# Reading a Minibinder Interface on a FecR-Domain Protein, One Design at a Time

The target was a FecR protein domain-containing protein from *Niastella yeongjuensis*; the sequence shown may be a single domain of it. The binder was a 63-residue minibinder.

Target sequence: MALTGLIVLMVAVSCRNRTTTPPVAVTPPDDSLPVPRAVQILPDSSVACLLDSSANIRVPANFASHPIVTVSGDVFLRTAEHGLTIQTPLFIITVQKNSGLHIDAPLHDPWAQVDVVSGQAFIKKSYAPSETDTLGSGQMEMINRNIDLMEKEVFDPGKWQAWVSLHLKSTRLR

Starting binder sequence: SVPELIEELVSSFPDFMKRYVRRMTEGNPNATPEEIEERMAEIFKKFLKFFRKKVKEQIEKEQ

Co-folded model of the target and the binder:
């Protein structure tokens, strides 16, 4: 009796929500983070998450002795016990061990952005590598090549930290 | 050309500033209008320095 009434109520609420305002039609807030489209584990146990269809990572055959990867598009990368270098169109990023970075580096655009979610990274312009900056957790850098501006700012890393826990918790134990 | 360079510079700066201000205000919710203006002025000063340098270089190149 009570169980039947509860089931009918839940079905009625579900039908209303699904038929009148489907969940897919409700766009996540502007700061909603993407579901990883692909997850790649590097030879050093670092993890690269491709976040959109334009995202790409190239891992060279000599990565073990020369840990340099090439990244373009929208990527999240977490280093393991060894740091690595990330080459992008506009940034060269030297990433320390045990660090997590969100990188938005479109292949053909004059702009790019890097968010250090955890750990530390050193960033320089790929086209003018004499300018170097240090980013820690909660710091981001954005660049535009056309006007040669590279500016650092703070951000709240909490959303990305929650995102890592949701999508990468099984890989953090490797 | 000088006119094309000026158009590229002038079109690129507002987009950068909008993106920067959005991230800066999100990361600094207690920032005062004066603090926001100060950061914007610092960036604008860097842009003007770069603009002057690049336009001068382009003019000399085309002479």
């Amino acid at each position: 009796m009570a169980l039947t009434g509860l089931i009918v109520l839940m079905v009625a609420v579900s039908c209303r929500n699904r038929t009148t305002t489907p969940p897919v039609a409700v766009t996540p807030p502007d700061d909603s983070l993407p579901v990883p489209r692909a997850v790649q584990i590097l030879p050093d146990s670092s993890v690269a998450c491709l976040l959109d269809s334009s995202a790409n990572i190239r891992v060279p055959a000599n990565f073990a002795s020369h840990p340099i990867v090439t990244v373009s598009g929208d990527v999240f990368l977490r280093t393991a016990e060894h740091g690595l270098t990330i080459q992008t169109p506009l940034f060269i990023i030297t990433v320390q061990k045990n660090s997590g970075l969100h990188i938005d580096a479109p292949l053909h655009d004059p702009w790019a952005q890097v968010d250090v979610v955890s750990g530390q990274a050193f960033i320089k312009k790929s086209y003018a590598p004499s300018e170097t900056d240090t980013l820690g957790s909660g710091q981001m850098e954005m660049i535009n090549r056309n006007i040669d501006l590279m500016e650092k700012e703070v951000f709240d890393p909490g959303k990305w930290q929650a995102w890592v826990s949701l999508h990468l918790k099984s890989t953090r134990l490797r | 050309s000088v006119p094309e360079l000026i158009e590229e510079l002038v079109s690129s700066f507002p987009d950068f500033m909008k993106r920067y201000v959005r991230r800066m205000t999100e990361g600094n919710p207690n920032a005062t209008p004066e603090e926001i203006e100060e950061r914007m002025a610092e960036i604008f000063k860097k842009f003007l320095k770069f603009f002057r340098k690049k336009v001068k270089e382009q003019i000399e190149k085309e002479q």

Nothing here was tested at the bench: the structures and the effects on binding alike are a model's predictions.

The site was mostly strand surface on the target. One part was greasy, with W111, M140, M142, I143, I147 and L149. Beside it ran acidic residues, D115, E151 and E153, with D148 and D156 near the edges and the polar N144 and N146 close by.

The starting binder met this surface with two helices. From helix 1, F16 reached across M142, I143, N144, I147, L149 and E151, while F13 covered I147 and L149. S12 hydrogen-bonded to N146, and E8 touched the same residue. R19 lay on W111 and M142, Y20 on M142, E151 and E153, and R23 formed a salt bridge with D115. From helix 2, R39 and K46 paired with E153 and E151, I43 lay on E151, and F47 and F50 covered I147. This was the first template. Each design below was compared with the template of its moment.

## 1. F16Y/I43F/K46Y/F47Y

The first design put four aromatic substitutions into the template: F16Y on helix 1, and I43F, K46Y and F47Y on helix 2. It is predicted to bind far more weakly, so the template stayed as it was.

In the template, F16 had the broadest contact of any binder residue, F47 lay on the target's I147, and I43 rested on E151. K46 touched L149 and E151 and formed a salt bridge with E151. The model could not place the new side chains reliably, so their contacts are unknown. One likely factor is charge: tyrosine at 46 cannot replace lysine's salt bridge to E151. The four changes were not separated.

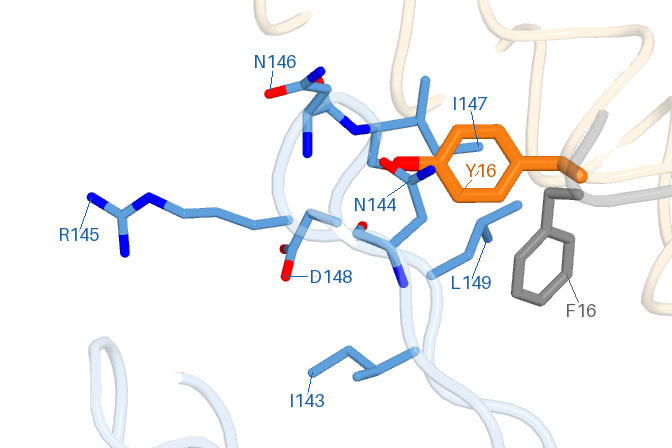
Close-up of F16Y, laid onto the earlier design's pose, with the target's I143, N144, I147 and L149 among the residues drawn; the old side chain is gray, the new one orange and the target's residues blue. These views use one predicted model apiece and draw its polar contacts as dashes; the text counts only contacts that most of the models share.

## 2. R23I/K46L

Next came two substitutions that each swapped a basic residue for a greasy one, R23I on helix 1 and K46L on helix 2. This design scores far below the template, which was kept.

R23 had formed a salt bridge with the target's D115 and packed against M140. K46 had paired with E151 while also covering L149. No dependable pose came back for the variant. Both substitutions removed a positive charge facing an acid, and that shared loss may have contributed, though the pair cannot tell us which position mattered more.

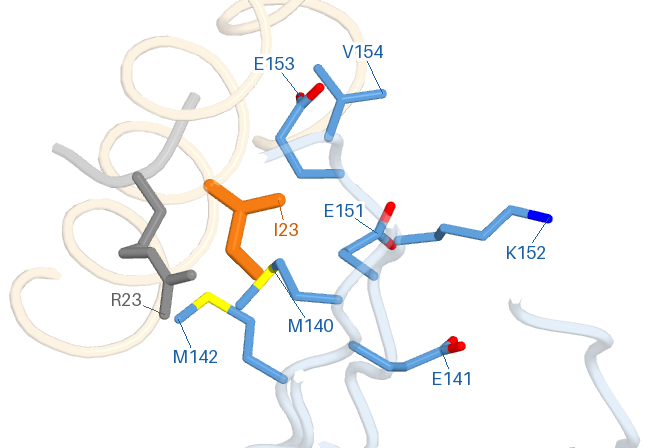
Close-up of R23I, laid onto the earlier design's pose, near the target's M140, M142, E151 and E153.

## 3. F13N/R19P

Both substitutions here fell on helix 1: F13N and R19P. Binding is predicted to weaken greatly, and the template did not change.

F13 had packed on the target's I147 and L149, and R19 on W111 and M142. The model offered no trustworthy arrangement for their replacements. Proline is a poor fit inside a helix, so R19P may have disturbed the very element that carried most of the contacts. F13N also exchanged a large greasy ring for a small polar group, and the two effects remain entangled.

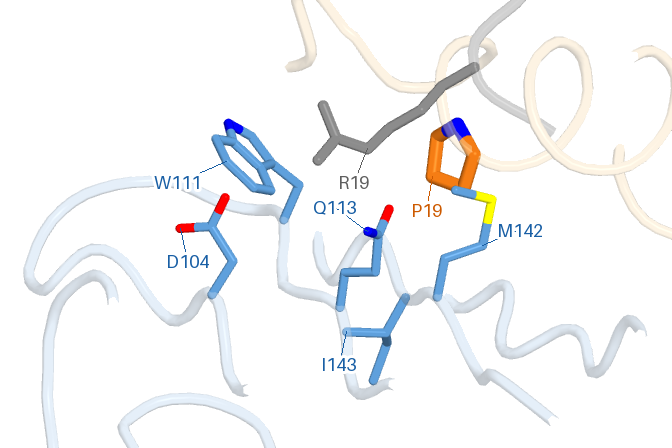
Close-up of R19P, laid onto the earlier design's pose, with the target's W111, Q113 and M142 among the residues drawn.

## 4. F13Y/K18R

The fourth design carried two milder substitutions on helix 1, F13Y and K18R. It is predicted to bind more tightly than the template and became the new one.

Y13 kept the contacts of F13 with the target's I147 and L149. Position 18 had no steady contact before or after. Elsewhere, the backbone of G27 gained a hydrogen bond with the backbone of D156, P29 packed on D156, and I43 added a contact with L149. Tyrosine retains the aromatic ring, which probably explains why the packing at 13 survived. The contacts do not show how much either substitution contributed to the gain.

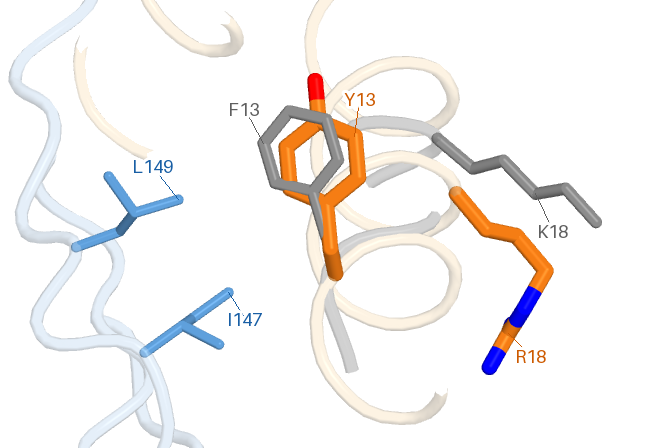
Close-up of F13Y and K18R, with the target's I147 and L149.

## 5. E8D/F16L

Two helix 1 substitutions followed, E8D and F16L. The design scores far below the new template and was not carried forward.

D8 lost the contact E8 had made with the target's N146. L16 kept only I147 from the broad footprint of F16 and picked up W111. The pose shifted as well: S12 lost its hydrogen bond to N146, and Y13 came away from I147 and L149, while F50 gained a contact with N146. Leucine is smaller than phenylalanine and has no ring, so it probably could not cover the same patch.

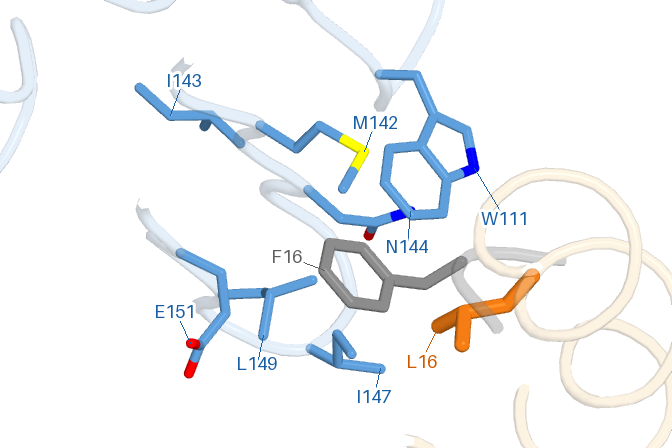
Close-up of F16L, with the target's W111, M142, I143, I147 and L149 among the residues drawn.

## 6. E8N/F47L

This design paired E8N on helix 1 with F47L on helix 2. The model expects much weaker binding, and the template held its place.

At the substituted positions themselves, little seemed to change: N8 still touched the target's N146, and L47 still lay on I147. The losses were elsewhere. Y13 no longer packed on L149, the backbone hydrogen bond between G27 and D156 disappeared, and P29 left D156. Leucine offers less surface than phenylalanine, which may have loosened the fit at 47, but the listed contacts do not fully explain so large a drop.

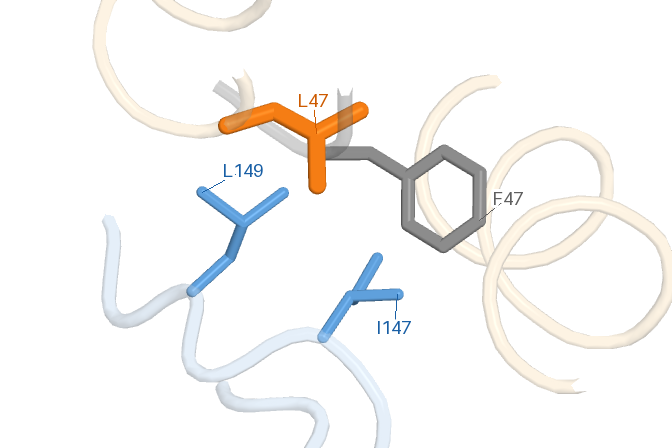
Close-up of F47L, with the target's I147 and L149.

## 7. E8F/S12T/Y13F/R19K

Four helix 1 substitutions came together: E8F, S12T, Y13F and R19K. The design is predicted to bind more weakly, a plain loss rather than a severe one, and the template was retained.

F8 still packed on the target's N146, and F13 still covered I147 and L149. T12 kept its contact with I147 but lost the hydrogen bond to N146. K19 moved from W111 to M142. As the pose shifted, the Y20 side chain hydrogen-bonded to the backbone of K152 and touched E151 but left M142, and R23 hydrogen-bonded to Q113. The contacts of G27 and P29 with D156 were lost. Lysine kept the positive charge at 19, so charge alone probably does not account for arginine's role there.

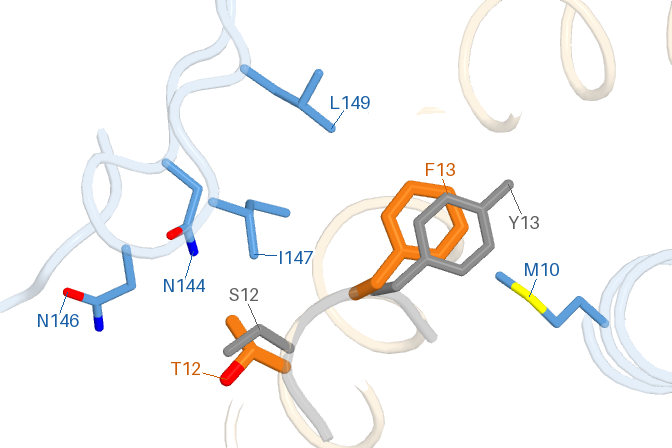
Close-up of Y13F and S12T, with the old binder laid onto the new pose, near the target's N144, N146, I147 and L149.

## 8. R19I/R39Q/F47T/F50Y

This design combined R19I on helix 1 with R39Q, F47T and F50Y on helix 2. It scores far below the template, which again stood.

R19 had packed on the target's W111. R39 had formed salt bridges with both E151 and E153, F47 had lain on I147, and F50 on I147 and D148. No pose for the variant was firm enough to read new contacts from. Glutamine is neutral, so R39Q gave up the charge that had faced two acids, a plausible part of the loss. With three other substitutions present, it cannot be given the whole of it.

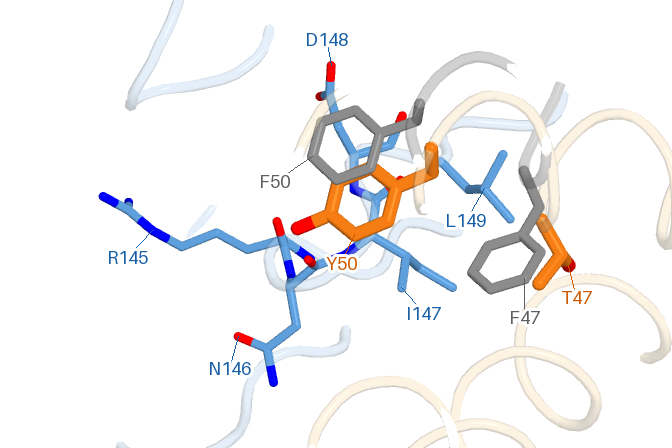
Close-up of F50Y and F47T, laid onto the earlier design's pose, with the target's N146, I147, D148 and L149 among the residues drawn.

## 9. E8D/R19H

E8D returned on helix 1, this time beside R19H. Binding is predicted to be far weaker, and the template carried on unchanged.

D8 again had no steady contact with the target, where E8 had touched N146. H19 gave up W111, hydrogen-bonded to Q113 and packed on M142. The pose shifted, bringing R23 onto M142 and taking P29 off D156. Histidine is shorter than arginine, which may be why W111 was lost. The new hydrogen bond evidently did not rescue the design, although the two substitutions cannot be judged apart.

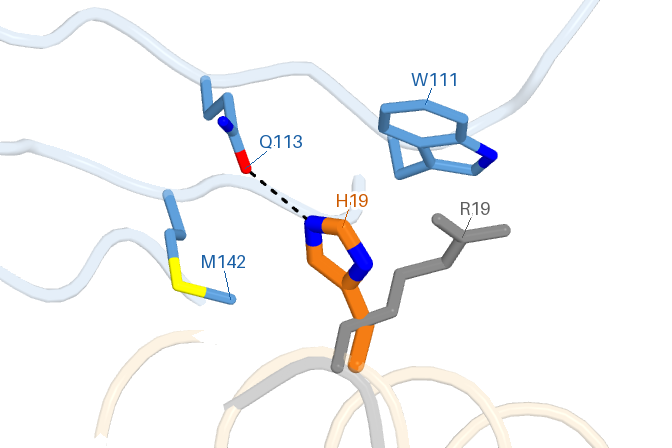
Close-up of R19H, with the target's W111, Q113 and M142.

## 10. F16L/R39Y

Here F16L on helix 1 was combined with R39Y on helix 2. The predicted loss of binding is large, and the template remained in place.

L16 held only I147 out of the six target residues that F16 had covered. Y39 merely grazed E151, where R39 had formed salt bridges with E151 and E153. The pose moved too, and E8 and S12 lost N146 while Y13 lost I147. The smaller leucine again came with a much reduced footprint, in keeping with the earlier F16L design, but the missing charge at 39 may have hurt as well.

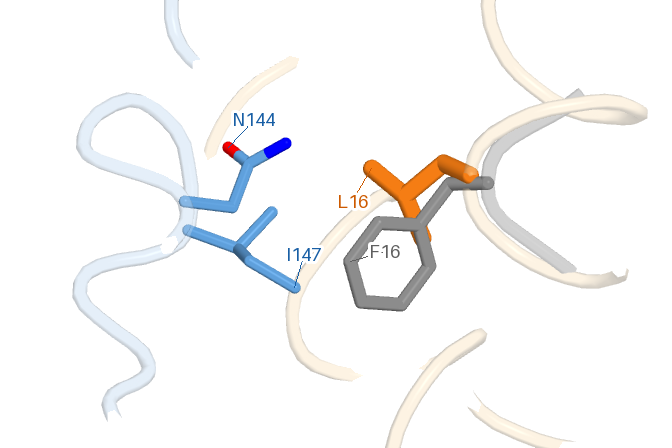
Close-up of F16L, with the old binder laid onto the new pose, near the target's N144 and I147.

## 11. P14I/Y20M/R23F/F44R

Three helix 1 substitutions, P14I, Y20M and R23F, joined F44R on helix 2. This design scores above the template and replaced it.

M20 still packed on the target's M142 and E153, though the hydrogen bond Y20 had made to E153 was gone. F23 gave up the salt bridge with D115 but kept M140 and gained Q113 and F155. Positions 14 and 44 had no steady target contact in either version. In the shifted pose, R19 added M142 and R39 packed on E153, while E8 lost N146 and both Y13 and I43 lost L149. The greasy ring at 23 probably suited M140 and F155 well enough to offset the lost charge pair, but the gain belongs to the four substitutions together.

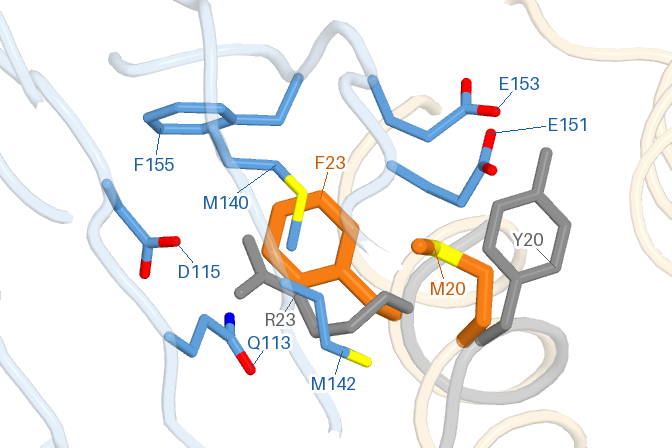
Close-up of R23F and Y20M, with the target's Q113, D115, M140, M142, E153 and F155 among the residues drawn.

## 12. R39L/I43R/K46R/F50P

All four substitutions were on helix 2: R39L, I43R, K46R and F50P. The design is predicted to bind far more weakly than the new template, which was kept.

R43 formed salt bridges with the target's E151 and E153, and R46 preserved the one with E151. Against that, L39 lost all steady contact with E153, R46 no longer packed on L149, and P50 left I147 and D148. F16 also lost I147 as the pose shifted. Proline tends to disrupt helices, so F50P may have cost more than its own contacts. Added charge at 43 was not enough to save this combination.

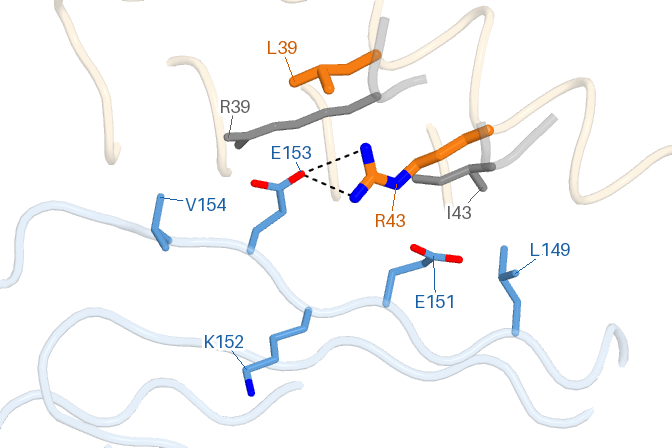
Close-up of I43R and R39L, with the target's L149, E151 and E153 among the residues drawn.

## 13. L9F/S12T/R19Q/K46E

This design made three substitutions on helix 1, L9F, S12T and R19Q, and one on helix 2, K46E. It scores far below the template, so nothing was carried forward.

L9 had packed on the target's I147. S12 had touched I147 and hydrogen-bonded to N146, R19 had covered W111 and M142, and K46 had paired with E151. The predicted pose was too uncertain to show what replaced them. K46E put a negative charge where a positive one had faced E151, and repulsion there is a likely contributor, though not one this design isolates.

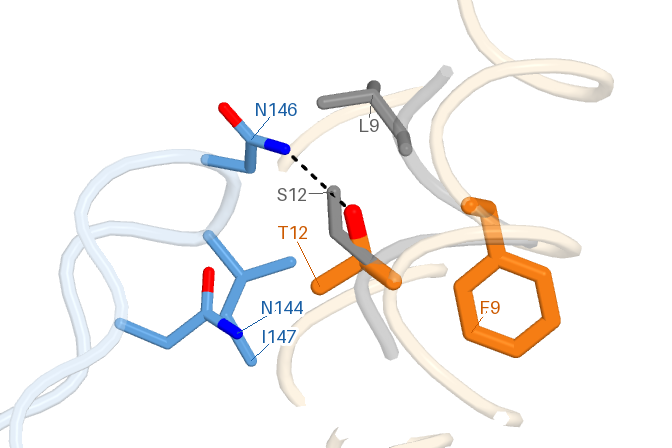
Close-up of S12T and L9F, with the target's N144, N146 and I147.

## 14. S12D/N28G

S12D on helix 1 was paired with N28G in the loop between the helices. The model predicts a severe weakening, and the template was left alone.

S12 had hydrogen-bonded to the target's N146 and packed on I147. N28 had only brushed V154, F155 and D156. The variant's placement was unreliable, so its new contacts cannot be described. A charged aspartate is a poor neighbor for the greasy I147, which may be part of the story, but N28G was present too.

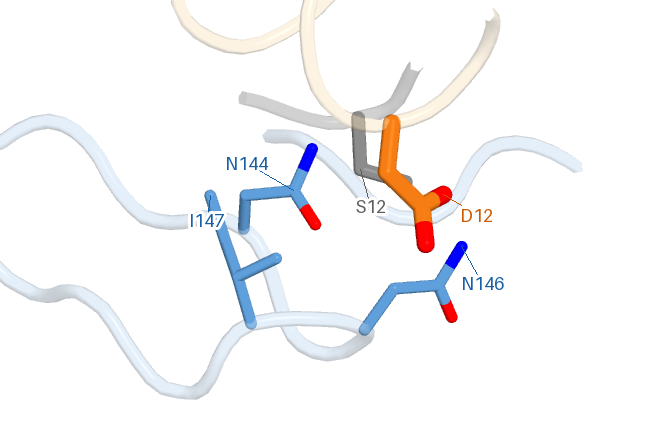
Close-up of S12D, laid onto the earlier design's pose, near the target's N144, N146 and I147.

## 15. N28G/M40E

N28G appeared again, now with M40E on helix 2. Once more the design is predicted to bind far more weakly, and the template survived.

N28 made only light contact with the target's V154, F155 and D156, and M40 had no steady contact at all. The model settled on no reliable pose. Glycine is more flexible than asparagine and might have loosened the loop, but the template's contacts do not explain a loss of this size.

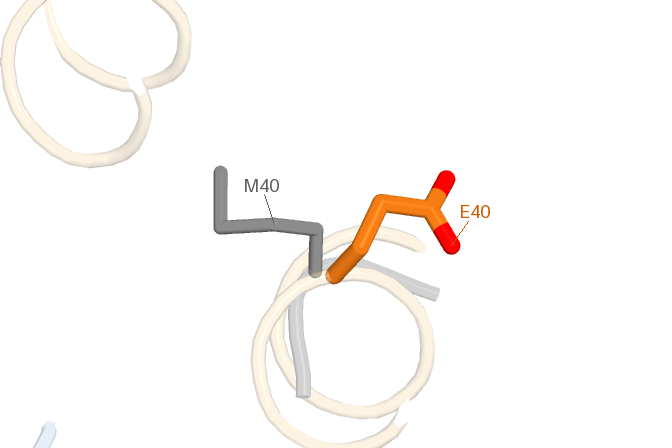
Close-up of M40E, laid onto the earlier design's pose, with no target residue close enough to be drawn.

## 16. F23M/F47W

The next design changed two phenylalanines, F23M on helix 1 and F47W on helix 2. It scores far below the template, which stayed in use.

F23 had packed on the target's Q113, M140 and F155, and F47 on I147. Neither replacement could be positioned with confidence. Tryptophan is bulkier than phenylalanine and may not have fitted beside I147, while methionine gave up the ring at 23. The design does not tell us which change did more damage.

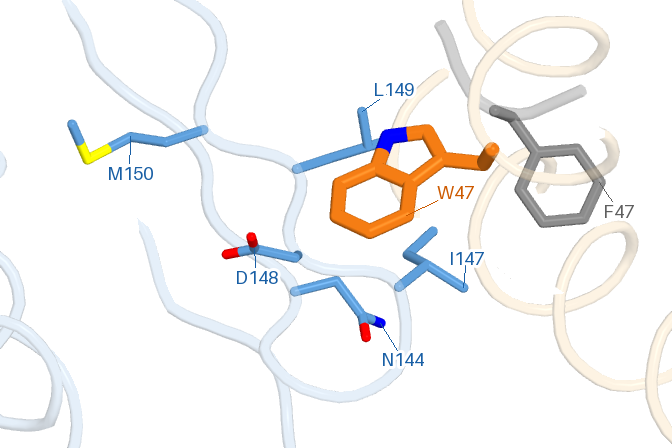
Close-up of F47W, laid onto the earlier design's pose, with the target's N144, I147, D148 and L149 among the residues drawn.

## 17. G27D/E37L

G27D sat at the end of helix 1 and E37L on helix 2. Predicted binding was about level with the template, so the template was not replaced.

D27 kept the backbone hydrogen bond with the target's D156 and added a salt bridge with K159. Position 37 had no steady contact before or after. The pose shifted, M20 gained E151, and F16 lost I147. The new charge pair may have been balanced by that loss of greasy contact, which would fit a result with no clear change.

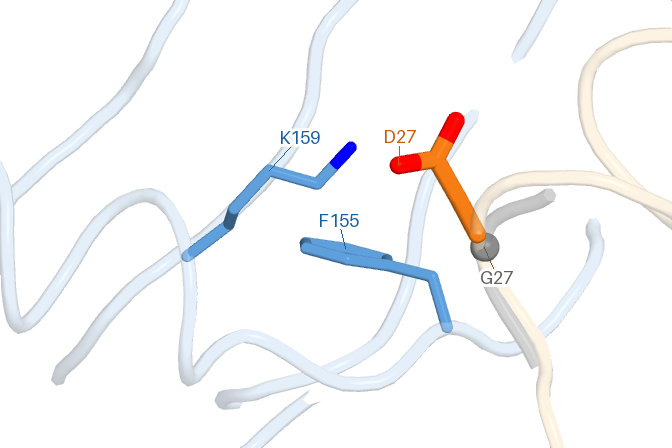
Close-up of G27D, with the old binder laid onto the new pose, near the target's F155 and K159.

## 18. M20I/G27E/N28G/F50G

M20I and G27E on helix 1 were joined by N28G in the loop and F50G on helix 2. This design is predicted to bind far more weakly, and the template was unchanged.

M20 had packed on the target's M142 and E153, G27 had held the backbone hydrogen bond with D156, and F50 had covered I147 and D148. The new arrangement could not be resolved. F50G removed an entire aromatic side chain, a plausible source of lost packing. Three companions keep that from being a verdict on any one position.

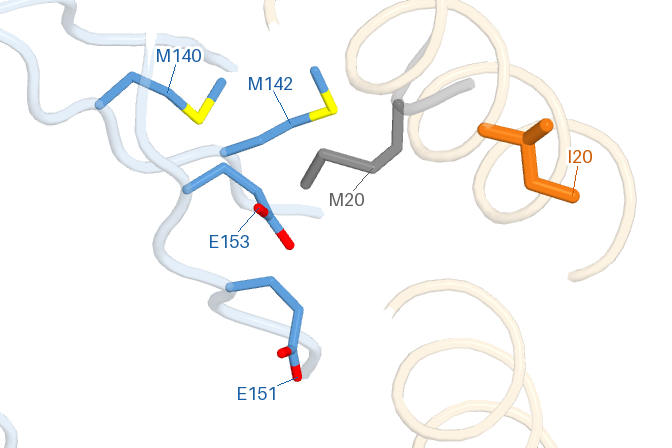
Close-up of M20I, laid onto the earlier design's pose, near the target's M140, M142, E151 and E153.

## 19. L9M/F16M/F23L/I43H

The last design changed L9M, F16M and F23L on helix 1 and I43H on helix 2. It scores far below the template, which therefore stood to the end.

M9 kept the target's I147. M16 retained most of F16's footprint but lost L149, and L23 kept M140 and F155 but lost Q113. H43 exchanged packing on E151 for hydrogen bonds to E151 and E153, plus packing on E153. The shifted pose also brought the binder's I6 and V10 onto the target's L3 and I7, and E8 back to N146, but G27 lost its backbone hydrogen bond and F50 lost D148. Losing the rings at both 16 and 23 may have weakened the packing, even with contacts gained elsewhere.

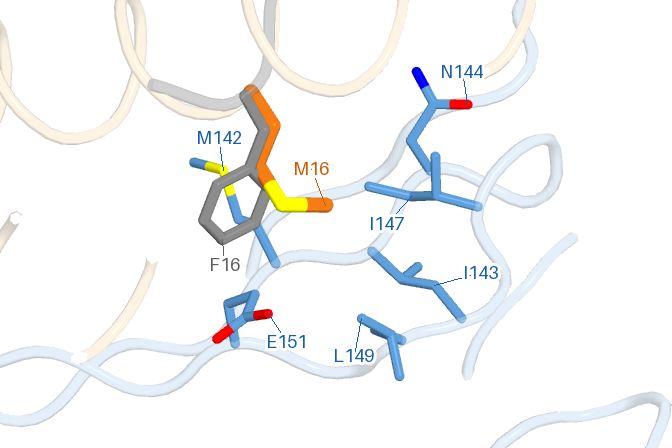
Close-up of F16M, with the old binder laid onto the new pose, near the target's M142, I143, N144, I147, L149 and E151.

## The final design, and what this target wants

The best design was the template set by P14I/Y20M/R23F/F44R, which also carried F13Y/K18R. It is predicted to bind far more tightly than the starting binder, and the model placed its interface with confidence.

Final binder sequence: SVPELIEELVSSYIDFMRRMVRFMTEGNPNATPEEIEERMAEIRKKFLKFFRKKVKEQIEKEQ

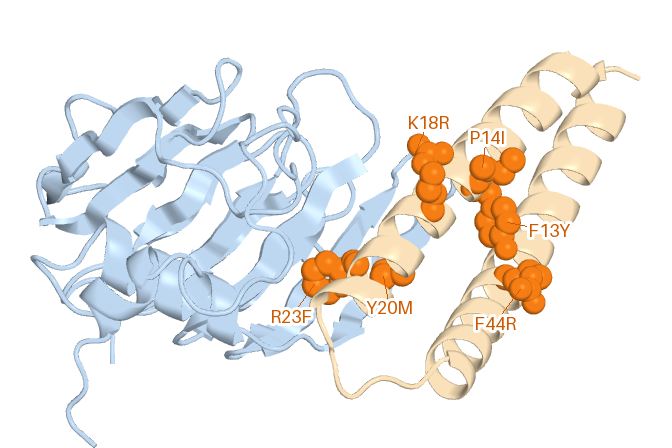
The whole final complex, with the target pale blue, the binder pale orange, and the side chains that differ from the start shown as orange spheres.

The predictions favor a greasy, largely aromatic core. F16 is its center, spanning M142 to E151 on the target; tyrosine, leucine and methionine there all appeared in designs that lost heavily. F47 and F50 cover I147 from helix 2, and no replacement tried at either position appeared in a design that held its ground. L9 supports the same patch. At 13, an aromatic ring looks suitable, and tyrosine was carried forward.

Around that core, the target's acids favor basic partners. R39 facing E153 and K46 facing E151 are worth keeping; neutral replacements at either position, and an acid at 46, came only with large losses. Charge alone is not enough, since K46R also sat in a losing combination. R19 seems useful for its reach over W111 and M142. Position 23 is the exception: phenylalanine against M140 and F155 was part of an improvement despite losing the salt bridge to D115. Methionine at 20 was part of that same improvement.

Smaller features count too. S12, with its hydrogen bond to N146, and I43, beside E151, are best left alone. G27 can apparently become aspartate without clear gain or harm, and N28G is best avoided, as it appeared only in designs that lost heavily. So is proline within either helix at the interface. Most of these substitutions were tried in company, so they are preferences to test singly, not settled rules.